Designing a minibinder for phosphoribosyl-ATP pyrophosphatase

The target is phosphoribosyl-ATP pyrophosphatase: MDYLQELWEVILNRVKNPREGSYTSKIAMKGKGYAARKVGEEAVEVIVAALEEGKDSLVYEAADLIYHLMVLLAISGVSWEEVVKELESRARHRGGGSAGSGG

The starting binder is: GRSPRPVSDITDEDIEALLEKMLEVERAFVERLREEGIPPDHAARDELNDELYEAGIAFLNARGYDLEPGTAEAITVFQQFLLLYRIYRRKLAQ

Predicted structure:
């Protein structure tokens, strides 16, 4: 099935049930502020990769951004499913007309 | 009680000095990796960014900005300087 959903479940488990040697658990132990900062850092790297580097770098940094975003969501009590549902809602509104988009 | 300076007071001179400080921090970090035989991979970059964050916040706080680590203000200020630094750094490497 959806690998992003599988990844989310692993991340959520590592946040809720910390494990020795787990990078995800280490981020969670450092707290929401640290996790949020890492999201910002990966966003910067995506920008640099897109504008100054190449496709391989962009793939790598995009994956890192998605990963760190999921960690922040888990720490914040927001599920990946909620985010997907929001995106699905936007697609339904696009199909109904441009006036409903962007909300 | 002191009154912290707003981040809108950050001058071009502060920006230039901060970028030079970040360069000093990175040069020292890279030399440590070389001495230890560690390649400059993504794990090393993650550690470097932690050091750049700490040095950048300390730099600004020495100038009266009083940024609290972990707050949205500190993180967004650092994100802006990290982007500037990465672009500056890449031009130096060319």
């Amino acid at each position: 099935m959806d690998y992003l959903q599988e990844l989310w479940e692993v991340i959520l488990n590592r946040v809720k049930n910390p494990r020795e040697g787990s990078y995800t658990s280490k981020i969670a132990m450092k707290g929401k502020g640290y996790a949020a900062r890492k999201v910002g850092e990966e966003a910067v790297e995506v920008i640099v990769a897109a504008l100054e580097e190449g496709k391989d770098s962009l793939v790598y940094e995009a994956a890192d951004l998605i990963y760190h975003l999921m960690v922040l969501l888990a720490i914040s009590g927001v599920s990946w499913e909620e985010v997907v549902k929001e995106l699905e809602s936007r697609a339904r509104h696009r199909g109904g007309g441009s006036a409903g988009s962007g909300g | 009680g002191r009154s912290p300076r707003p981040v809108s007071d950050i001058t071009d001179e502060d920006i230039e000095a901060l970028l030079e400080k970040m360069l000093e921090v990175e040069r020292a970090f890279v030399e440590r990796l070389r001495e230890e035989g560690i390649p400059p991979d993504h794990a090393a970059r993650d550690e470097l960014n932690d050091e750049l964050y700490e040095a950048g916040i300390a730099f600004l706080n020495a100038r009266g900005y009083d940024l609290e680590p972990g707050t949205a203000e500190a993180i967004t200020v650092f994100q802006q300087f990290l982007l500037l630094y990465r672009i500056y750094r890449r031009k130096l490497a060319q």

All structures and binding outcomes here are computed predictions, not measurements.

Round 1 makes Q79N in the starting binder, our first template. Q79, on the binder's third helix, rests against target G40 and V44. The edit seems to leave predicted affinity intact. The shorter asparagine reaches only G40, suggesting that glutamine's contact with V44 contributes little. The template stays.

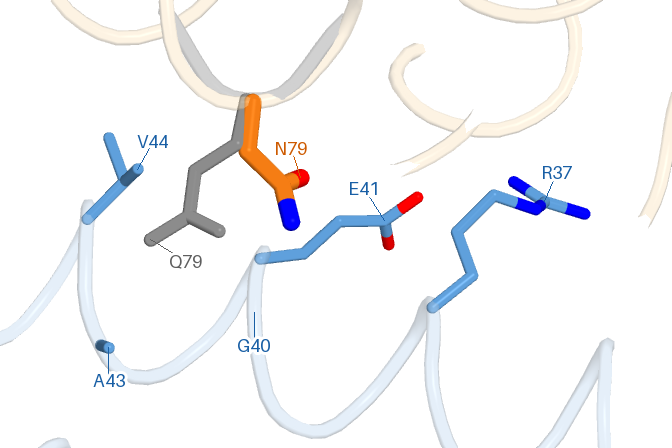
Q79N near target G40 and V44, with the old side chain gray, the new one orange and target residues blue. Only one of the repeated predictions is pictured each time, with dashes for its possible hydrogen bonds; some don't hold up in repeat predictions, and the text doesn't count them.

Round 2 makes D46S on the second helix. D46 forms a salt bridge and a backbone hydrogen bond with target K38, but also lies near the negative target E41. With this edit, predicted binding is better. Serine keeps the backbone bond and hydrogen-bonds to target Y23 and K38, while binder H42 gains a hydrogen bond to target D64. Shedding the repulsion while keeping polar contacts probably outweighs the lost salt bridge. D46S enters the template.

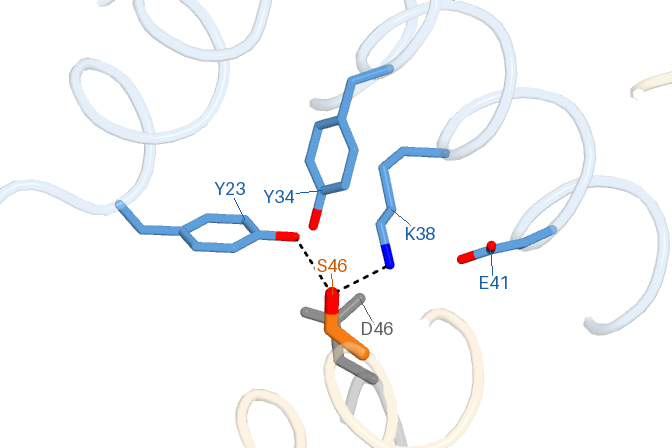
D46S with target Y23, Y34, K38 and E41.

Round 3 makes H42I/Q79L. H42, on the second helix, touches and hydrogen-bonds to target Y60 and D64, and Q79 still meets target G40 and V44. Should the binder carry both edits, its affinity is expected to rise. I42 settles against target Y23, Y67 and H68, and L79 against G40 and E41, although binder R45 loses its salt bridges to target E42 and E45. Nonpolar packing on aromatic rings and on the exposed backbone at glycine may explain the gain, but neither edit can be credited alone. Both are kept.

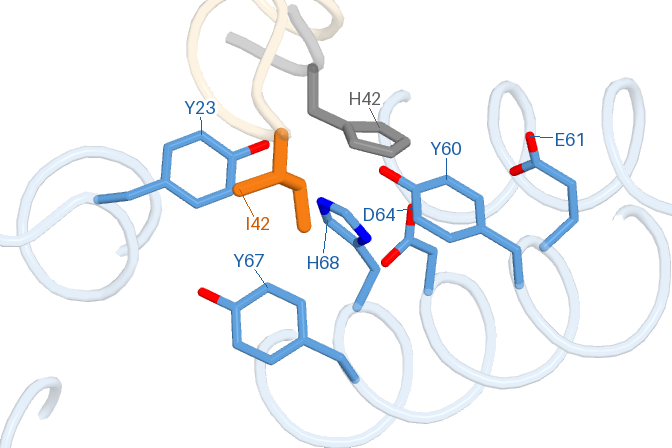
H42I with target Y23, Y60, D64, Y67 and H68.

Round 4 makes Y53H/L79V/L83A. Y53, on the second helix, lies against target R37, while on the third helix L79 covers target G40 and E41 and L83 meets V44. Against the template, this variant loses on predicted affinity. H53 and A83 keep their partners, but V79 no longer reaches E41, and binder I42 slips off target Y23. All three side chains shrink, so thinner packing is a plausible cause, despite some contacts gained elsewhere. The edits are dropped.

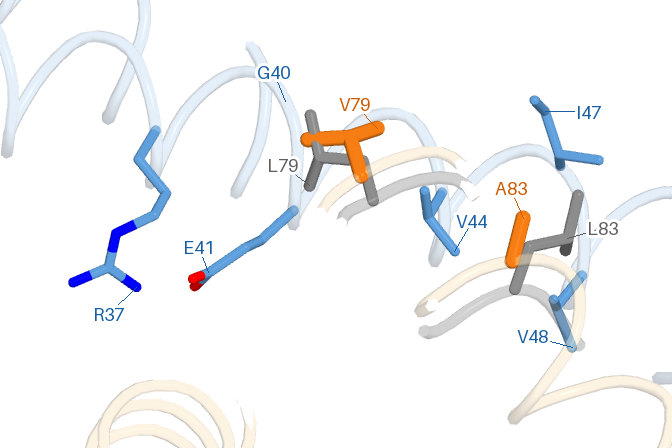
L79V and L83A near target G40, E41 and V44.

Round 5 makes R45F on the second helix. R45 now hydrogen-bonds to target Y60 and forms salt bridges with E61 and D64. The edit is predicted to weaken binding. Phenylalanine finds no lasting contact, presumably because an uncharged ring cannot replace a positive group on this acidic patch. R45 stays.

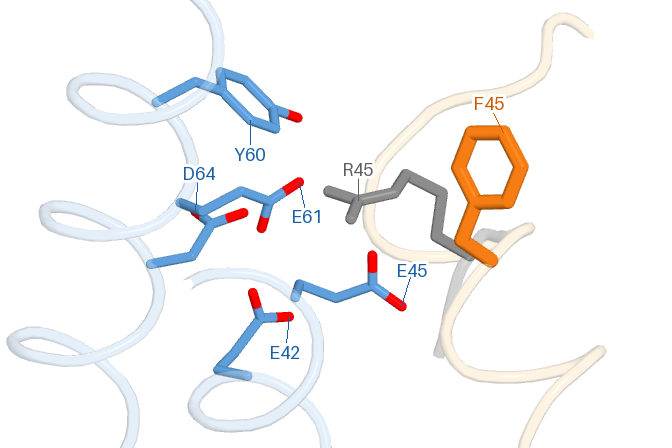
R45F with target Y60, E61 and D64.

Round 6 makes E47I, at a second-helix position with no persistent target contact. The change decreases the binder's computed affinity. Isoleucine makes no such contact either, so the contacts do not explain the loss. E47 stays.

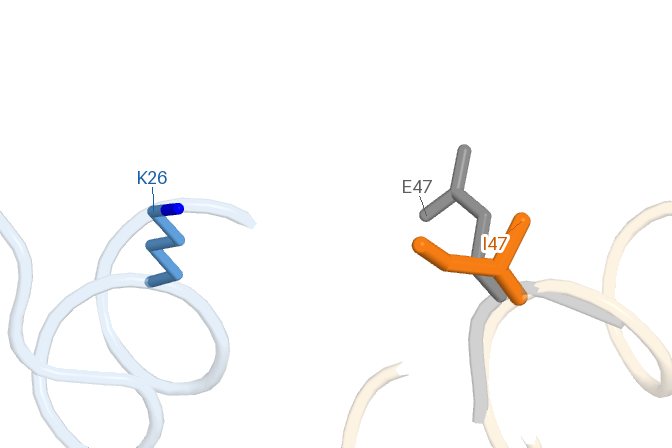
E47I with target K26.

Round 7 makes D50Y on the second helix. D50 forms salt bridges with target R37 and K38 and both touches and hydrogen-bonds to Y34, though it lies near the like-charged E41. The edit seems to diminish predicted affinity sharply. The binder can no longer be placed reliably on the target, so there are no new contacts to read. A bulky neutral ring probably cannot stand in for a small carboxylate among these basic residues. D50 stays.

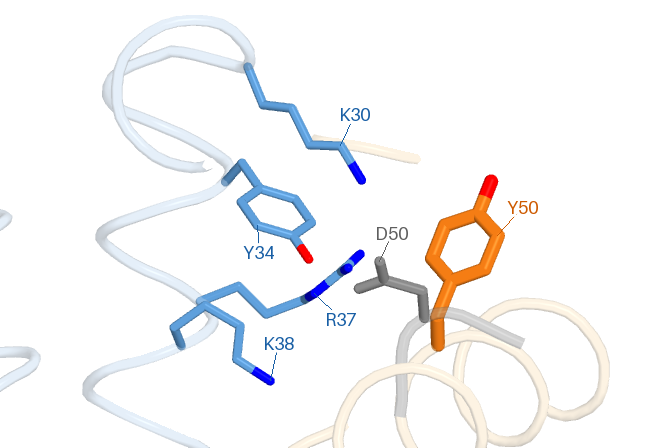
D50Y with target K30, Y34, R37 and K38.

Round 8 makes A43E on the second helix, where alanine only grazes target Y23. If this edit is made, predicted binding is better. Glutamate lies along Y23 and forms a salt bridge with target K26, and binder R45 and S46 add packing against target Y60 and K38 respectively. The longer, negative side chain appears to reach a partner that alanine could not. A43E joins the template.

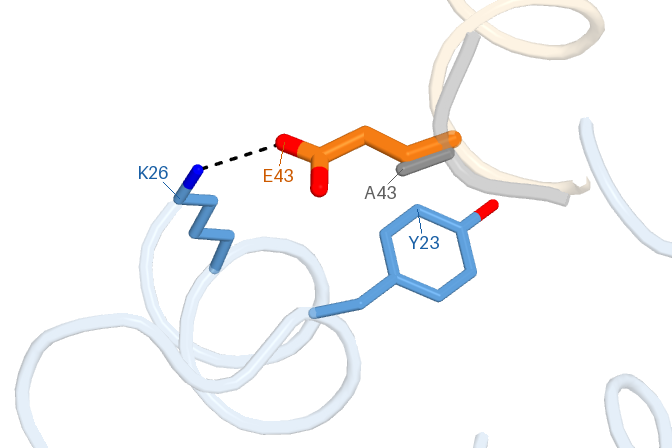
A43E with target Y23 and K26.

Round 9 makes I75L/L79Y/L83N, all on the third helix. I75 contacts target R37, L79 contacts G40 and E41, and L83 contacts V44. Should the binder carry these edits, its affinity is expected to fall steeply. No trustworthy bound arrangement emerges. Tyrosine may crowd the target helix at G40, and asparagine is a poor chemical match for V44, but the effects cannot be separated. The template is unchanged.

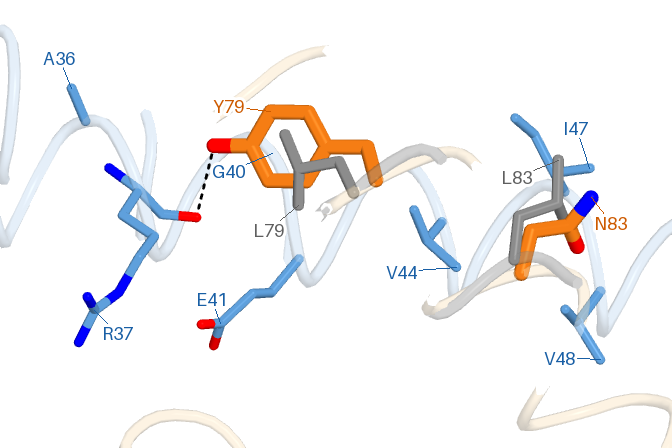
L79Y and L83N near target G40, E41 and V44.

Round 10 makes F78Y/L79F/L83G on the same helix. F78 leans on target E41, beside the contacts of L79 with G40 and E41 and of L83 with V44. Against the template, this variant loses heavily on predicted affinity. Again the binder's placement is uncertain. Like round 9, it combines a ring at 79 with the loss of leucine at 83, so either could be responsible, and the added hydroxyl at 78 may also matter. Glycine tends to destabilize helices as well. None of the edits is kept.

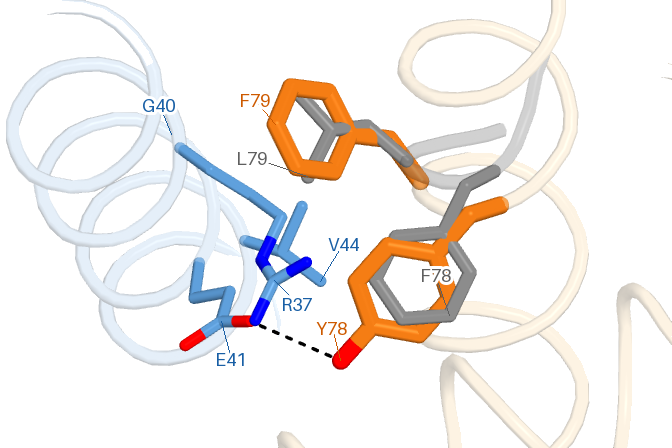
L79F and F78Y with target R37, G40, E41 and V44.

Round 11 makes R45K/I75R/R90A. At this point R45 contacts target Y60 and pairs with D64, and I75 touches target R37. R90, late in the third helix, holds target E52 through packing, a salt bridge and a hydrogen bond to its backbone. Together the edits are predicted to strengthen binding. K45 bridges target E61 and D64, R75 stretches across G33 and R37, and A90 still touches E52. Binder K91 takes up a salt bridge with E52, and binder N49 gains a hydrogen bond to target E41. The gain may come from better placed charges and broader packing, though no edit is tested alone. All three enter the template.

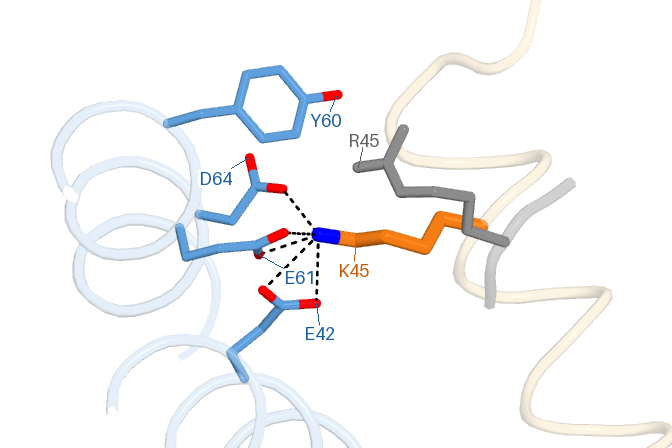
R45K with target E42, Y60, E61 and D64.

Round 12 makes V30Q/E54D/R89K, one edit on each binder helix, all at positions without a stable target contact. These changes do not appreciably alter computed affinity. The new residues also make no lasting contact, which likely explains the tie. The template stays.

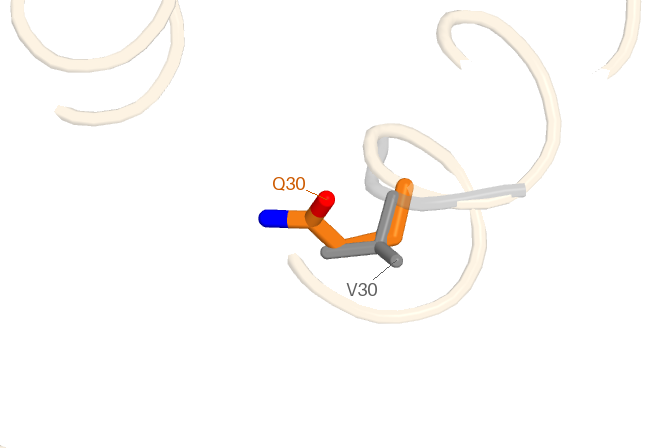
V30Q, with no target residue close enough to be drawn.

Round 13 makes Y53R/R75Y/R86Y. Y53 rests on target R37, and R75 on G33 and R37. R86, on the third helix, runs along target V44, E45 and V48 and forms a salt bridge with E45. The combination seems to diminish predicted affinity greatly. Y75 hydrogen-bonds to the target backbone at R37 and G40, and Y86 touches E45 and V48 without a salt bridge. R53 puts a positive charge beside target R37, which loses its salt bridge to binder D50. Repulsion and lost charge pairs could both contribute. The edits are dropped.

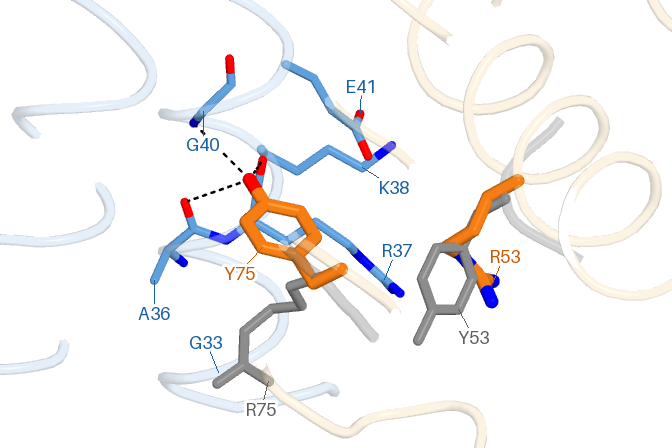
R75Y and Y53R near target G33, R37, K38 and G40.

Round 14 makes Y53R alone, replacing the ring that lies on target R37. With this edit, predicted binding is far poorer. R53 still touches R37, but brings like charges together. Binder N49, D50 and R75 also lose their links to target E41, K30 and G33 respectively. An aromatic ring can lie favorably against arginine, whereas a second arginine probably repels it here. This edit could account for the loss in round 13, leaving the worth of R75Y and R86Y unresolved. Y53 stays.

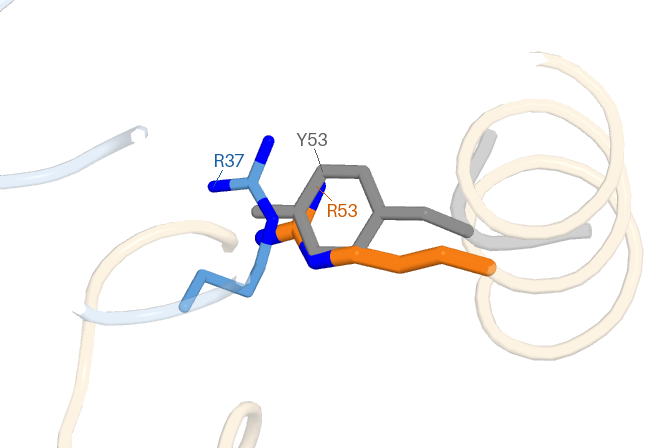
Y53R with target R37.

Round 15 makes E31R on the first helix, where glutamate has no lasting target contact. Should the binder carry this edit, its affinity is expected to hold about steady. Arginine finds no partner either, so the reversed charge is probably too distant to matter. The template is unchanged.

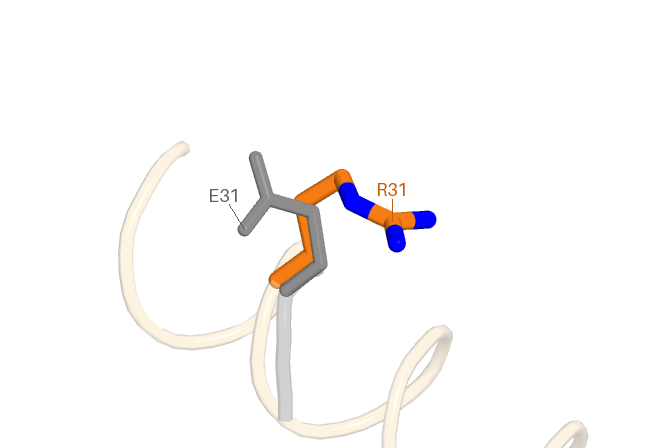
E31R, with no target residue near enough to be shown.

Round 16 makes E24V/K91R. E24, on the first helix, makes no regular target contact, while K91, on the third, pairs with target E52. Against the template, this variant roughly ties on predicted affinity. V24 remains out of contact, and R91 keeps the salt bridge and adds packing on E52, suggesting that either positive residue serves. Neither edit is kept.

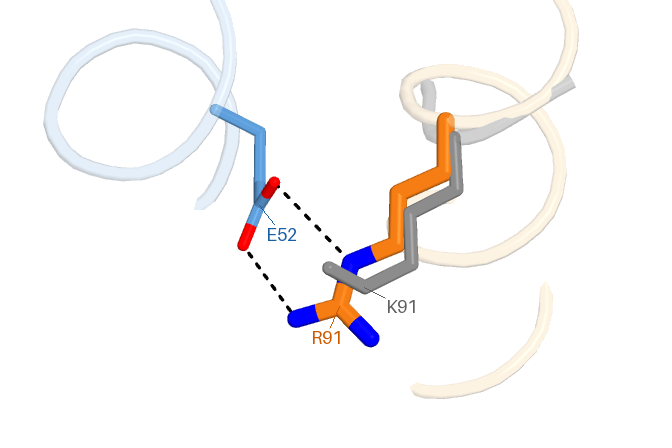
K91R with target E52.

The best design is therefore the template from round 11, which carries H42I/A43E/R45K/D46S/I75R/Q79L/R90A. It is predicted to bind far better than the start, with a confidently modelled interface.

Its sequence is: GRSPRPVSDITDEDIEALLEKMLEVERAFVERLREEGIPPDIEAKSELNDELYEAGIAFLNARGYDLEPGTAEARTVFLQFLLLYRIYRAKLAQ

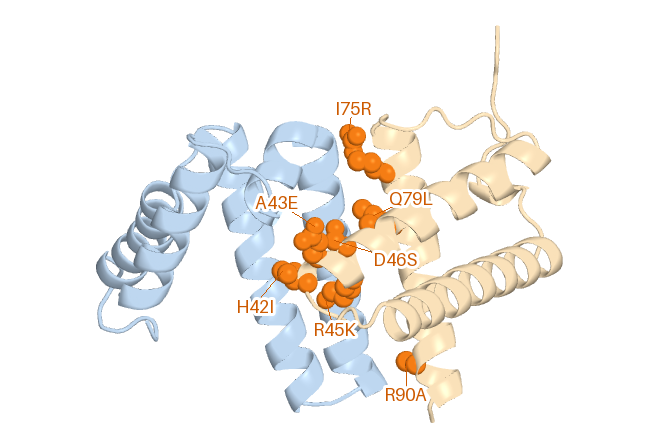
The whole final complex, with the target pale blue, the binder pale orange and side chains that differ from the start as orange spheres.

The predictions favor a binder whose second helix matches the target's local charges. Single edits support a small aspartate at 50 among target K30, Y34, R37 and K38, tyrosine at 53 against R37, neutral serine at 46 beside Y23 and K38, and glutamate at 43 facing K26. Position 45 needs a positive side chain for target E61 and D64. Isoleucine at 42, against target Y23, Y67 and H68, is supported only as part of a paired edit.

On the third helix, where the evidence comes mostly from combined edits, the predictions favor nonpolar F78, L79, L82 and L83 over target G40, E41 and V44. Arginine at 75 spans target G33 and R37, while positive residues at 86 and 91 meet target E45 and E52, with alanine sufficient at 90.

They argue against arginine at 53, tyrosine at 50, phenylalanine at 45 and, for reasons that remain unclear, isoleucine at 47. Replacing the leucines at 79 and 83 together, with a ring or valine at 79 and a smaller or polar residue at 83, is also disfavored. The edits tried on the first helix offer no predicted gain.